The binder, an antibody Fv, covered a pair of strands and the glycine-rich turn between them, along with a neighbouring loop and part of the N-terminal helix. This surface belongs to immunity protein 35 of a polymorphic toxin system from Actinocorallia, and the sequence may represent just one domain.

Target: MSRLEYLEDLGRELAGLGVGARVVSGEVPVLRVENPGPPVLDEVVGCEFGPGGALWFFWVGAGVLLAPVGEVGAARERVALVLAMAEGAES

Starting Fv: VH: EVQLLESGPELVRLGASVKVSCKASGYTFTDHNMYWVKQSHGKSLEWIGYIDPEDGIASYNQKFKGKATLTVDKSSSTAFMHLNSLTSEDSAVYYCARAYYNGRYDNYLDYWGQGTSVTVSS VL: DIVMTQAAPSVPVTPGESVSISCRSSKSVVDIFGETYLYWFLQRPGQSPQLLIYRVSNRYSGVPDRFSGSGSGTAFTLRISKVEAEDVGVYYCMQMLEPPFTFGGGTKLDVK

Predicted complex (target, then binder):
Amino acid sequence: MSRLEYLEDLGRELAGLGVGARVVSGEVPVLRVENPGPPVLDEVVGCEFGPGGALWFFWVGAGVLLAPVGEVGAARERVALVLAMAEGAES
Amino acid sequence: EVQLLESGPELVRLGASVKVSCKASGYTFTDHNMYWVKQSHGKSLEWIGYIDPEDGIASYNQKFKGKATLTVDKSSSTAFMHLNSLTSEDSAVYYCARAYYNGRYDNYLDYWGQGTSVTVSS
Amino acid sequence: DIVMTQAAPSVPVTPGESVSISCRSSKSVVDIFGETYLYWFLQRPGQSPQLLIYRVSNRYSGVPDRFSGSGSGTAFTLRISKVEAEDVGVYYCMQMLEPPFTFGGGTKLDVK
């Protein structure tokens, strides 16, 4: 599967939780995740090589790893956790 | 049966270039990344980089950026490594190796080419 | 870079004896989920490397059960019980946590 297809899979998992997300094509595709808090910035998830030489989802801005692309449920849960923390901060 | 067949030995002059090929068979070429590894004089192994044959995107050891360029030809199931501006330090055996991916997080180098000897003469 | 150290460059062994080969990493090779990216290879004389063990302790298909791997964090061991003549060669550990992926310097098993 391509990086684009993995990001689409994550987008579908997030939609199952009611979290909006869209894939943005470009030189390297990314997934823009809608933040349900203030609409200041969307969170951006990328897909790059990481541990084990596998593709991993990661937060583009922070450079923080989320989960291997083969563990899309784990990625979904970690995205949901970040969004819940953002809501609690009342930014 | 999975096989990786590398091109034959190369004797090249200082400052020249060489292109090593690695023809894959016995599996779907685009399902697994291809690694390249250098072994100087039967000593330690150095990872050069790897390439995803699906999209041609490569990742390099910083030590080999500018020295090595990795490419693939999907139609012939062949990976290539180009070495430029050869010096005596480039004399080594060069291996291609398949990184088996089980669809989750496992990537391990389970099949290796026979090695290509590159000898840089003065 | 993560430096992989195999302190013993060679180990002599008599067939039928057991041997342990050590590998240390300069930092932990464990990911955020607790998976450890440590691999072992054998290179027999005149041959390409072959995979023995992936992720510390998993034997690759066809590898005899006399080979076993163990360790955690930064310290790893390959054990070969009842060494056979065909086990001669150089054993390498490798980390694949982060680029550049790196190998140990190798340990030659010198079977009499």
């Amino acid at each position: 599967m391509s990086r684009l297809e993995y990001l689409e899979d994550l987008g579908r998992e997030l939609a199952g939780l009611g979290v909006g997300a869209r894939v943005v094509s470009g030189e390297v595709p990314v997934l823009r995740v809608e933040n349900p808090g203030p609409p200041v910035l969307d969170e951006v998830v990328g897909c790059e090589f990481g541990p084990g030489g596998a593709l991993w989802f990661f937060w583009v801005g922070a450079g923080v790893l989320l989960a291997p692309v083969g563990e899309v449920g784990a990625a979904r849960e970690r995205v949901a956790l970040v969004l819940a923390m953002a809501e609690g901060a009342e930014s | 049966e999975v096989q990786l067949l590398e091109s034959g030995p190369e004797l090249v002059r200082l400052g020249a270039s060489v292109k090593v090929s690695c023809k894959a068979s016995g599996y779907t070429f685009t399902d697994h990344n291809m690694y390249w590894v250098k072994q100087s004089h039967g000593k330690s192994l150095e990872w050069i980089g790897y390439i995803d044959p699906e999209d041609g995107i490569a990742s390099y050891n910083q030590k080999f950026k500018g020295k090595a360029t990795l490419t693939v030809d999907k139609s012939s199931s062949t990976a290539f490594m180009h070495l430029n501006s050869l010096t005596s330090e480039d004399s080594a055996v060069y291996y291609c190796a398949r990184a088996y991916y089980n669809g989750r997080y496992d990537n391990y180098l389970d099949y290796w080419g026979q090695g290509t000897s590159v000898t840089v003469s003065s | 870079d993560i430096v992989m150290t195999q302190a013993a460059p060679s180990v002599p062994v008599t067939p039928g004896e057991s041997v342990s080969i050590s590998c240390r990493s300069s930092k932990s090779v464990v990911d955020i989920f607790g998976e450890t990216y440590l691999y072992w290879f054998l290179q027999r004389p005149g041959q390409s490397p072959q995979l023995l063990i992936y992720r510390v302790s998993n034997r690759y298909s066809g590898v005899p059960d006399r080979f076993s791997g163990s360790g955690s964090g930064t310290a790893f061991t390959l054990r070969i019980s009842k060494v056979e003549a065909e086990d001669v060669g150089v054993y390498y550990c490798m980390q694949m946590l982060e680029p550049p992926f790196t190998f140990g310097g190798g340990t030659k098993l010198d079977v009499k």

All structures and binding effects here were inferred by computation, not observed in experiments. Binder residues carry VH or VL and are numbered sequentially along each chain; all others belong to the target. Each mutant was built from and compared with the best design so far, called the reference, which was initially the starting Fv.

The first mutant combined VH Tyr101→His with VL Phe33→Leu, and predicted affinity decreased. VH Tyr101, in CDR-H3, had only grazed the target, and histidine made no steady contact. VL Phe33, in CDR-L1, had lain against Trp56, Leu66, Ala67 and Pro68, whereas leucine reached only Trp56 and Pro68. Poorer coverage of this hydrophobic patch was a plausible cause, though neither mutation was tested alone.

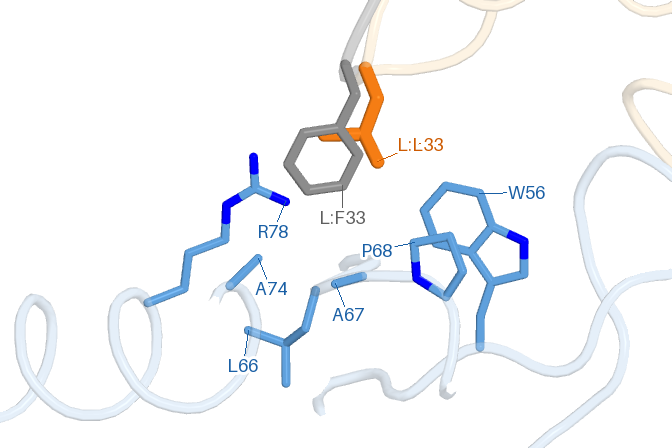
VL Phe33→Leu near Trp56, Leu66, Ala67 and Pro68, with the old side chain gray, the new one orange and the target's residues blue. Throughout, dashed lines are the polar contacts of just the one model drawn; the description keeps to bonds found in a majority of the models.

VH Arg104→Lys together with VL Tyr37→Asn was inferior by the score. The arginine had formed a salt bridge with Glu71, and the tyrosine had rested on Pro51 and Gly52 at the turn. Lysine retains the charge but offers fewer hydrogen-bond donors, while asparagine gives up the ring. The mutant could not be placed reliably on the target, so its contacts were unknown.

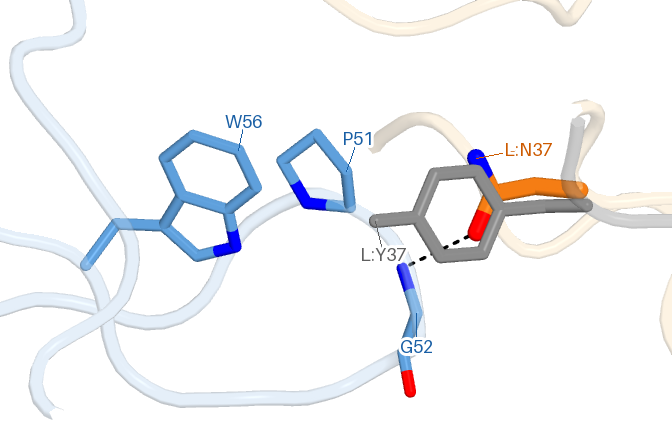
VL Tyr37→Asn beside Pro51, Gly52 and Trp56.

With VL Asp31→Glu and VL Met96→Phe, predicted affinity decreased. VL Asp31 had touched Pro51, and VL Met96, in CDR-L3, had sat against Gly52 with a hydrogen bond between their backbones. Larger side chains may have crowded this close approach, but the modelled complex was too uncertain to tell.

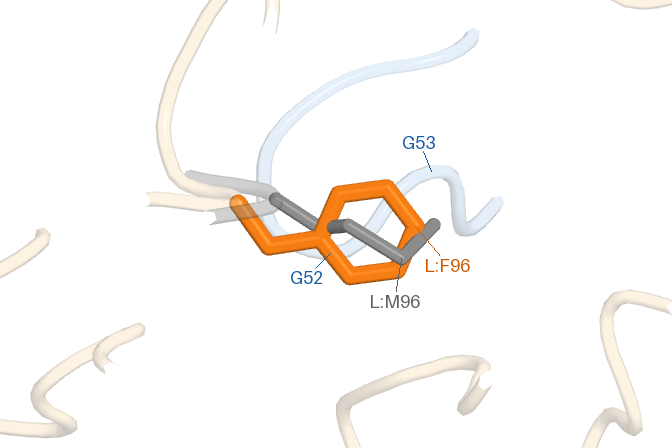
VL Met96→Phe beside Gly52 and Gly53.

The single mutation VH Asp52→Leu, in CDR-H2, proved inferior by the score. Aspartate had only brushed Phe49, and leucine packed against it. A hydrophobic side chain next to an aromatic ring looks favorable, so the contacts did not explain the result. The starting Fv remained the reference.

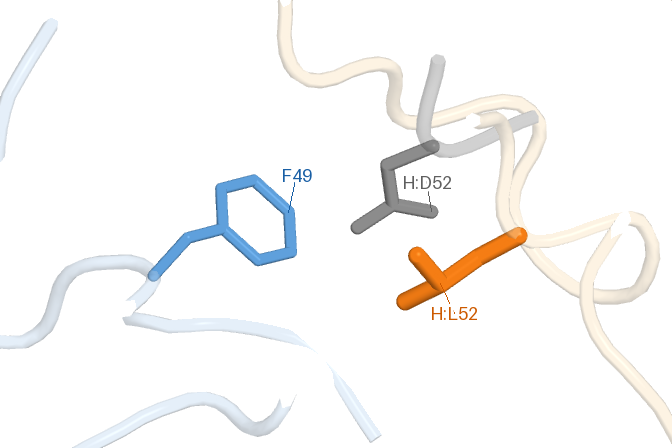
VH Asp52→Leu next to Phe49.

Predicted affinity decreased when VH Ile57→Trp was paired with VH Tyr105→Leu. Tryptophan kept the isoleucine's contact with Arg3 and also reached Phe49, while leucine stayed on Pro68. Aromatic rings stack well on proline, so losing the tyrosine may have outweighed the added contact, although the bulky tryptophan could equally have fitted badly.

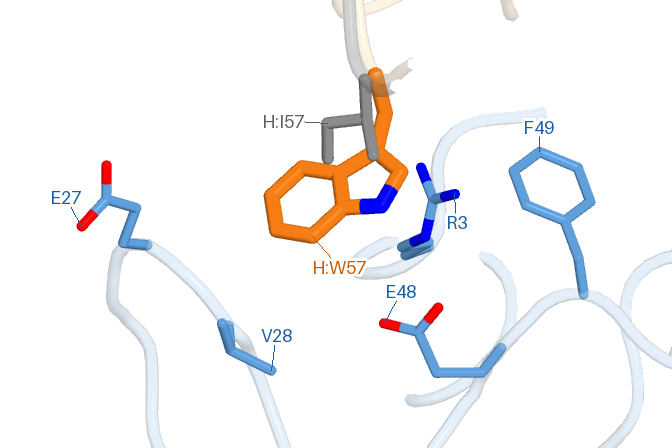
VH Ile57→Trp among Arg3, Glu27, Val28, Glu48 and Phe49.

VH Asp52→Phe increased predicted affinity and became the reference. The new ring packed against Phe49, which aspartate had scarcely reached. Elsewhere, VH Tyr101 settled on Ala54 and hydrogen-bonded to the Leu55 backbone, and VH Gly103 formed a backbone hydrogen bond with Gly70. VL gave up contacts with Ala67, Pro51 and Gly53. Since leucine had also reached Phe49 without benefit, the flat aromatic shape, or the repositioning that came with it, probably mattered more than hydrophobicity alone.

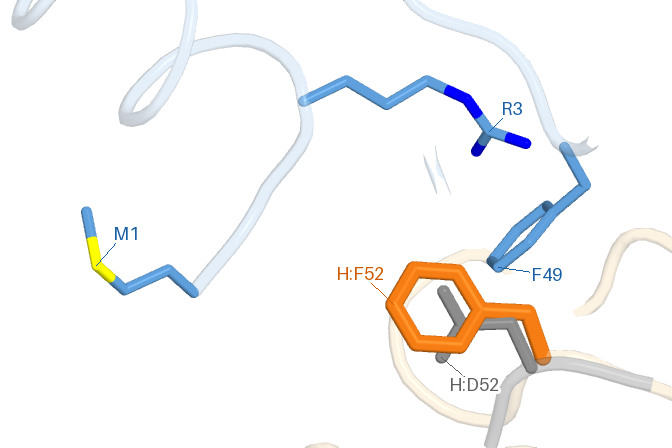
VH Asp52→Phe with Met1, Arg3 and Phe49.

Next came VH Tyr35→Trp in CDR-H1, which was inferior by the score. Tyrosine had lightly touched Gly53, and tryptophan held no steady contact. The larger ring may have been hard to accommodate near the turn, and it lacked the tyrosine's hydroxyl.

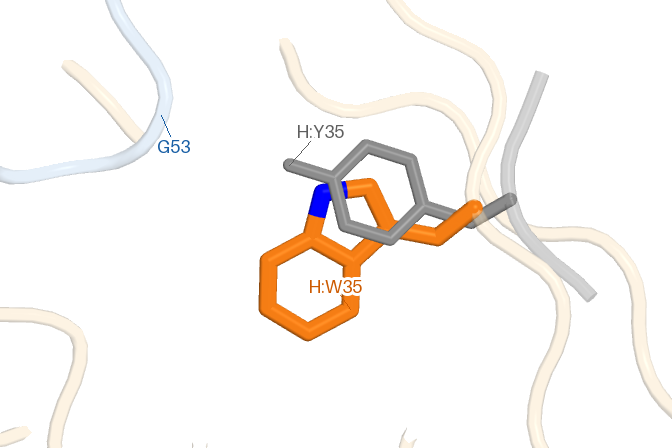
VH Tyr35→Trp near Gly53.

Combining the reversion VH Phe52→Asp with VH Arg104→Tyr brought a large decrease in predicted affinity. Aspartate still contacted Phe49, but without a ring to offer it. Tyrosine stayed against Glu71 but lost the arginine's salt bridge and its contact with Gly70. The bond from VH Tyr101 to Leu55 also disappeared, though a few contacts formed elsewhere. Undoing the earlier gain probably explained part of the drop, and removing the positive charge may have added to it.

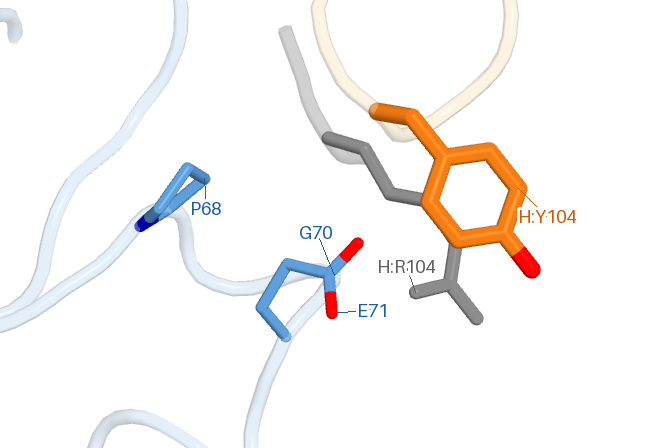
VH Arg104→Tyr with Pro68, Gly70 and Glu71.

The mutant carrying VH Asp31→Glu and VL Tyr37→Arg was far inferior by the score. VH Asp31 had been peripheral, just reaching Met1, whereas VL Tyr37 had covered Pro51 and Gly52. No dependable binding geometry emerged. Replacing a ring with a charged chain over the uncharged turn seemed the likelier problem, but this was only an inference.

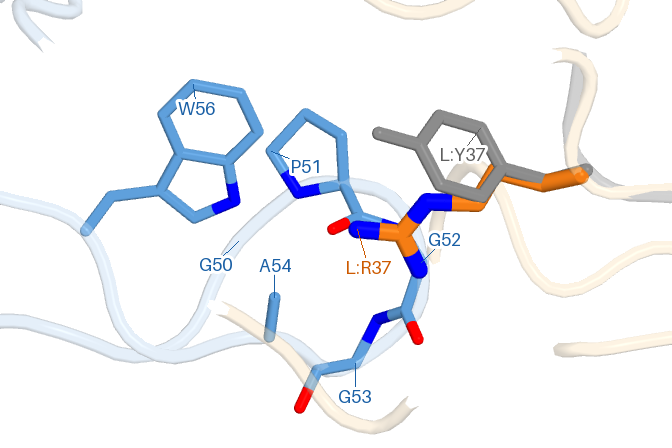
VL Tyr37→Arg, laid onto the reference's pose, near Pro51, Gly52, Gly53 and Trp56.

For VH Glu54→His with VL Asp31→Tyr, predicted affinity decreased sharply. The original residues had contacted Ser2 and Pro51, respectively, and each mutation exchanged an acid for a ring. The mutant's position on the target was uncertain, leaving the cause unresolved. Both attempts to enlarge VL Asp31 had now fared poorly, each alongside another mutation.

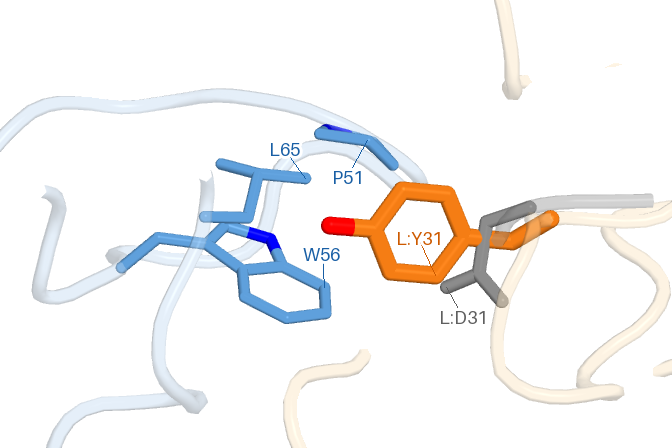
VL Asp31→Tyr, laid onto the reference's pose, near Pro51, Trp56 and Leu65.

VH Tyr101→Asp plus VL Tyr37→Trp was superior by the score, and both were carried forward. Aspartate kept the contact with Ala54 and the hydrogen bond to the Leu55 backbone, though it no longer packed on Leu55. Tryptophan still covered Pro51 and Gly52 and extended to Trp56. Nearby, VH Asn107 gained contact with Ala54 and lost its bond to the Gly52 backbone. A broader aromatic face plausibly suited the turn, unlike the polar replacements tried at VL position 37, but the credit belonged to the pair.

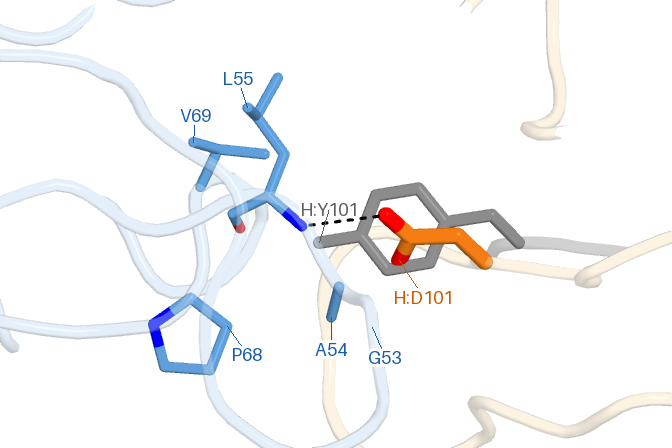
VH Tyr101→Asp with Gly53, Ala54, Leu55, Pro68 and Val69.

VH Asn107→Thr left predicted affinity essentially unchanged and was not adopted. Asparagine had packed against Gly52 and Ala54; threonine kept Ala54 and hydrogen-bonded to the Gly52 backbone. Either small polar residue apparently served at this CDR-H3 position.

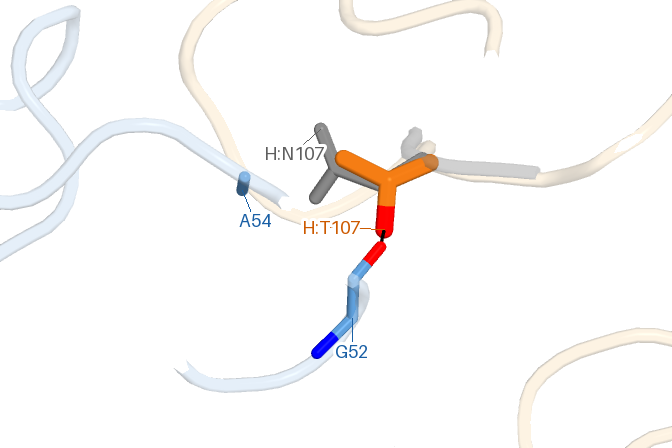
VH Asn107→Thr beside Gly52 and Ala54.

Introducing VH Gly103→Ile and VL Tyr39→Pro decreased predicted affinity. Isoleucine preserved the backbone bond to Gly70 and added packing on Tyr6, Val69 and Gly70, while proline lost the tyrosine's faint contact with Gly52. VH Asp101 let go of Ala54 and Leu55, although other residues formed new hydrogen bonds to the target's backbone. Isoleucine may have shifted CDR-H3, or proline may have disturbed the VL backbone.

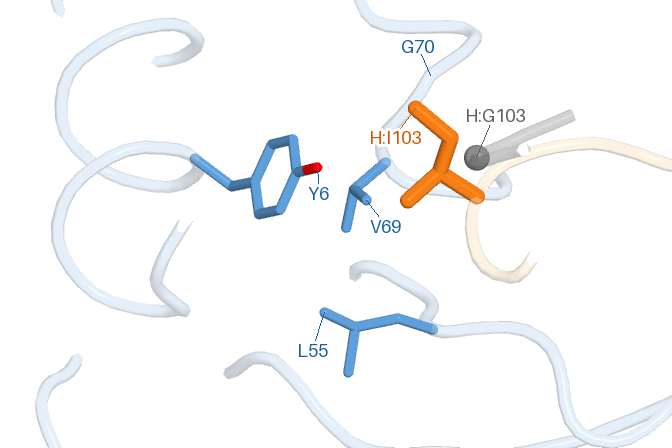
VH Gly103→Ile among Tyr6, Leu55, Val69 and Gly70.

With VH Tyr50→Pro and VH Ala99→Asn, predicted affinity increased, and this mutant became the reference. Proline contacted Phe49, as tyrosine had. Where alanine had made no steady contact, asparagine hydrogen-bonded to the Gly52 backbone and packed on Gly53. VH Tyr35 now touched Gly53 and bonded to its backbone, and VH Phe52 reached Ser2. Glycines leave their backbone exposed to polar partners, and the compact proline may have allowed a closer approach, but the two contributions could not be separated.

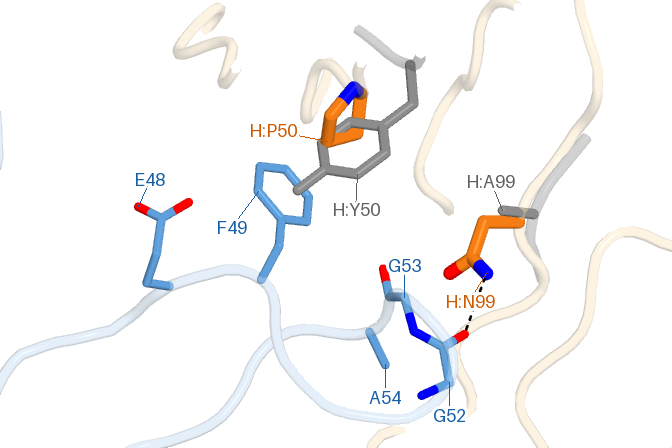
VH Tyr50→Pro and VH Ala99→Asn with Glu48, Phe49, Gly52, Gly53 and Ala54.

VH Pro50→Gly with VH Asp55→Glu came out inferior by the score. Glycine retained only a trace of the proline's contact with Phe49. Glutamate kept the salt bridge with Arg3, added a hydrogen bond to its backbone and touched Ser2. However, VH Phe52 lost both Ser2 and Phe49, and VH Ile57 lost a hydrogen bond to Arg3. New contacts elsewhere, including VH Tyr35 on Phe49, apparently did not offset this rearrangement of CDR-H2.

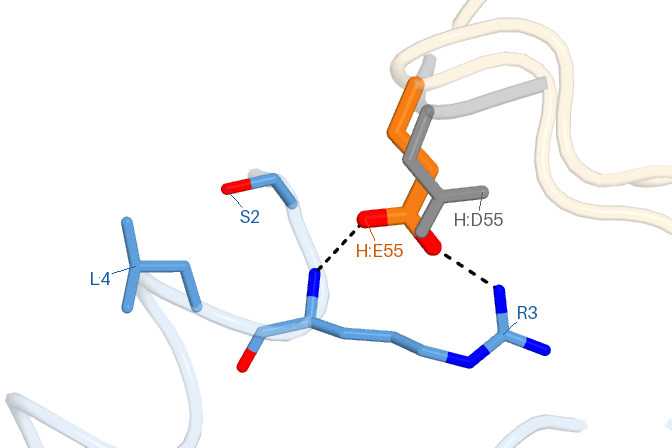
VH Asp55→Glu beside Ser2, Arg3 and Leu4.

VL Phe101→Leu, in CDR-L3, was about level with the reference by the score and was not kept. Phenylalanine had rested on Gly53, and leucine had no steady target contact, suggesting that this contact contributed little.

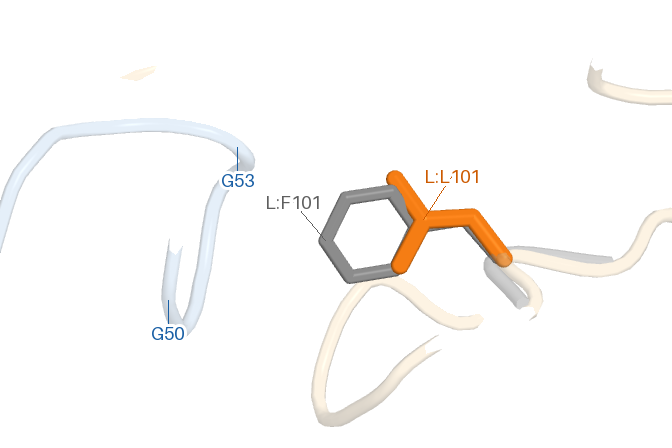
VL Phe101→Leu near Gly50 and Gly53.

The best design overall therefore carried VH Tyr50→Pro, VH Asp52→Phe, VH Ala99→Asn, VH Tyr101→Asp and VL Tyr37→Trp. It was far superior to the starting Fv by the score, and its interface was modelled with confidence.

Final Fv: VH: EVQLLESGPELVRLGASVKVSCKASGYTFTDHNMYWVKQSHGKSLEWIGPIFPEDGIASYNQKFKGKATLTVDKSSSTAFMHLNSLTSEDSAVYYCARNYDNGRYDNYLDYWGQGTSVTVSS VL: DIVMTQAAPSVPVTPGESVSISCRSSKSVVDIFGETWLYWFLQRPGQSPQLLIYRVSNRYSGVPDRFSGSGSGTAFTLRISKVEAEDVGVYYCMQMLEPPFTFGGGTKLDVK

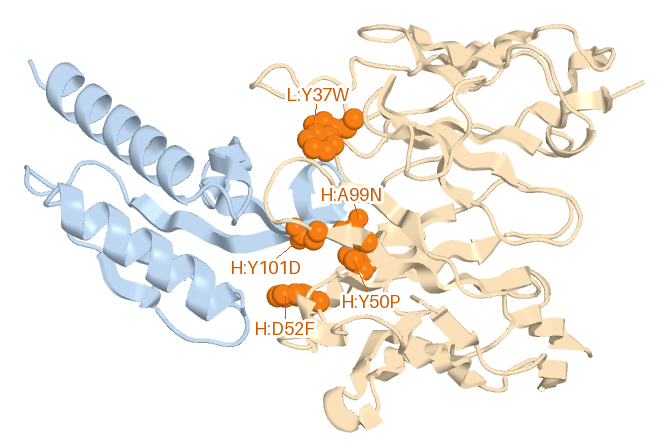
The whole final complex, with the target pale blue, the binder pale orange and the side chains that differ from the start as orange spheres.

Taken together, the predictions favored aromatic side chains on the target's hydrophobic patches. The clearest case, supported by a single mutation, was VH Phe52, which finally contacted Met1, Ser2, Phe49 and Leu55, with VH Pro50 also on Phe49. VL Trp37 spanned Pro51, Gly52 and Trp56, VL Phe33 covered Trp56, Leu65, Leu66 and Arg78, and VH Tyr105 lay on Trp56 and Pro68.

At the exposed backbone from Gly52 to Leu55, the predictions favored hydrogen-bonding partners: VH Tyr35, VH Asn99, VH Asp101 and the backbone of VL Met96. VH position 107 accepted asparagine or threonine, and VH Gly103 paired with the Gly70 backbone. At the edges, VH Asp55 formed a salt bridge with Arg3, and VH Arg104 stayed against Glu71, though without a salt bridge in the final model. VH Glu54 sat near Glu5, a possible repulsion that remained.

The predictions disfavored leucine at VH position 52 and tryptophan at VH position 35. On the weaker evidence of paired mutations, they also argued against asparagine or arginine at VL position 37, larger residues at VL position 31, glycine at VH position 50, and replacing VL Phe33, VH Arg104 or VH Tyr105. Extra contacts alone were a poor guide, since several mutants gained them and still lost predicted affinity.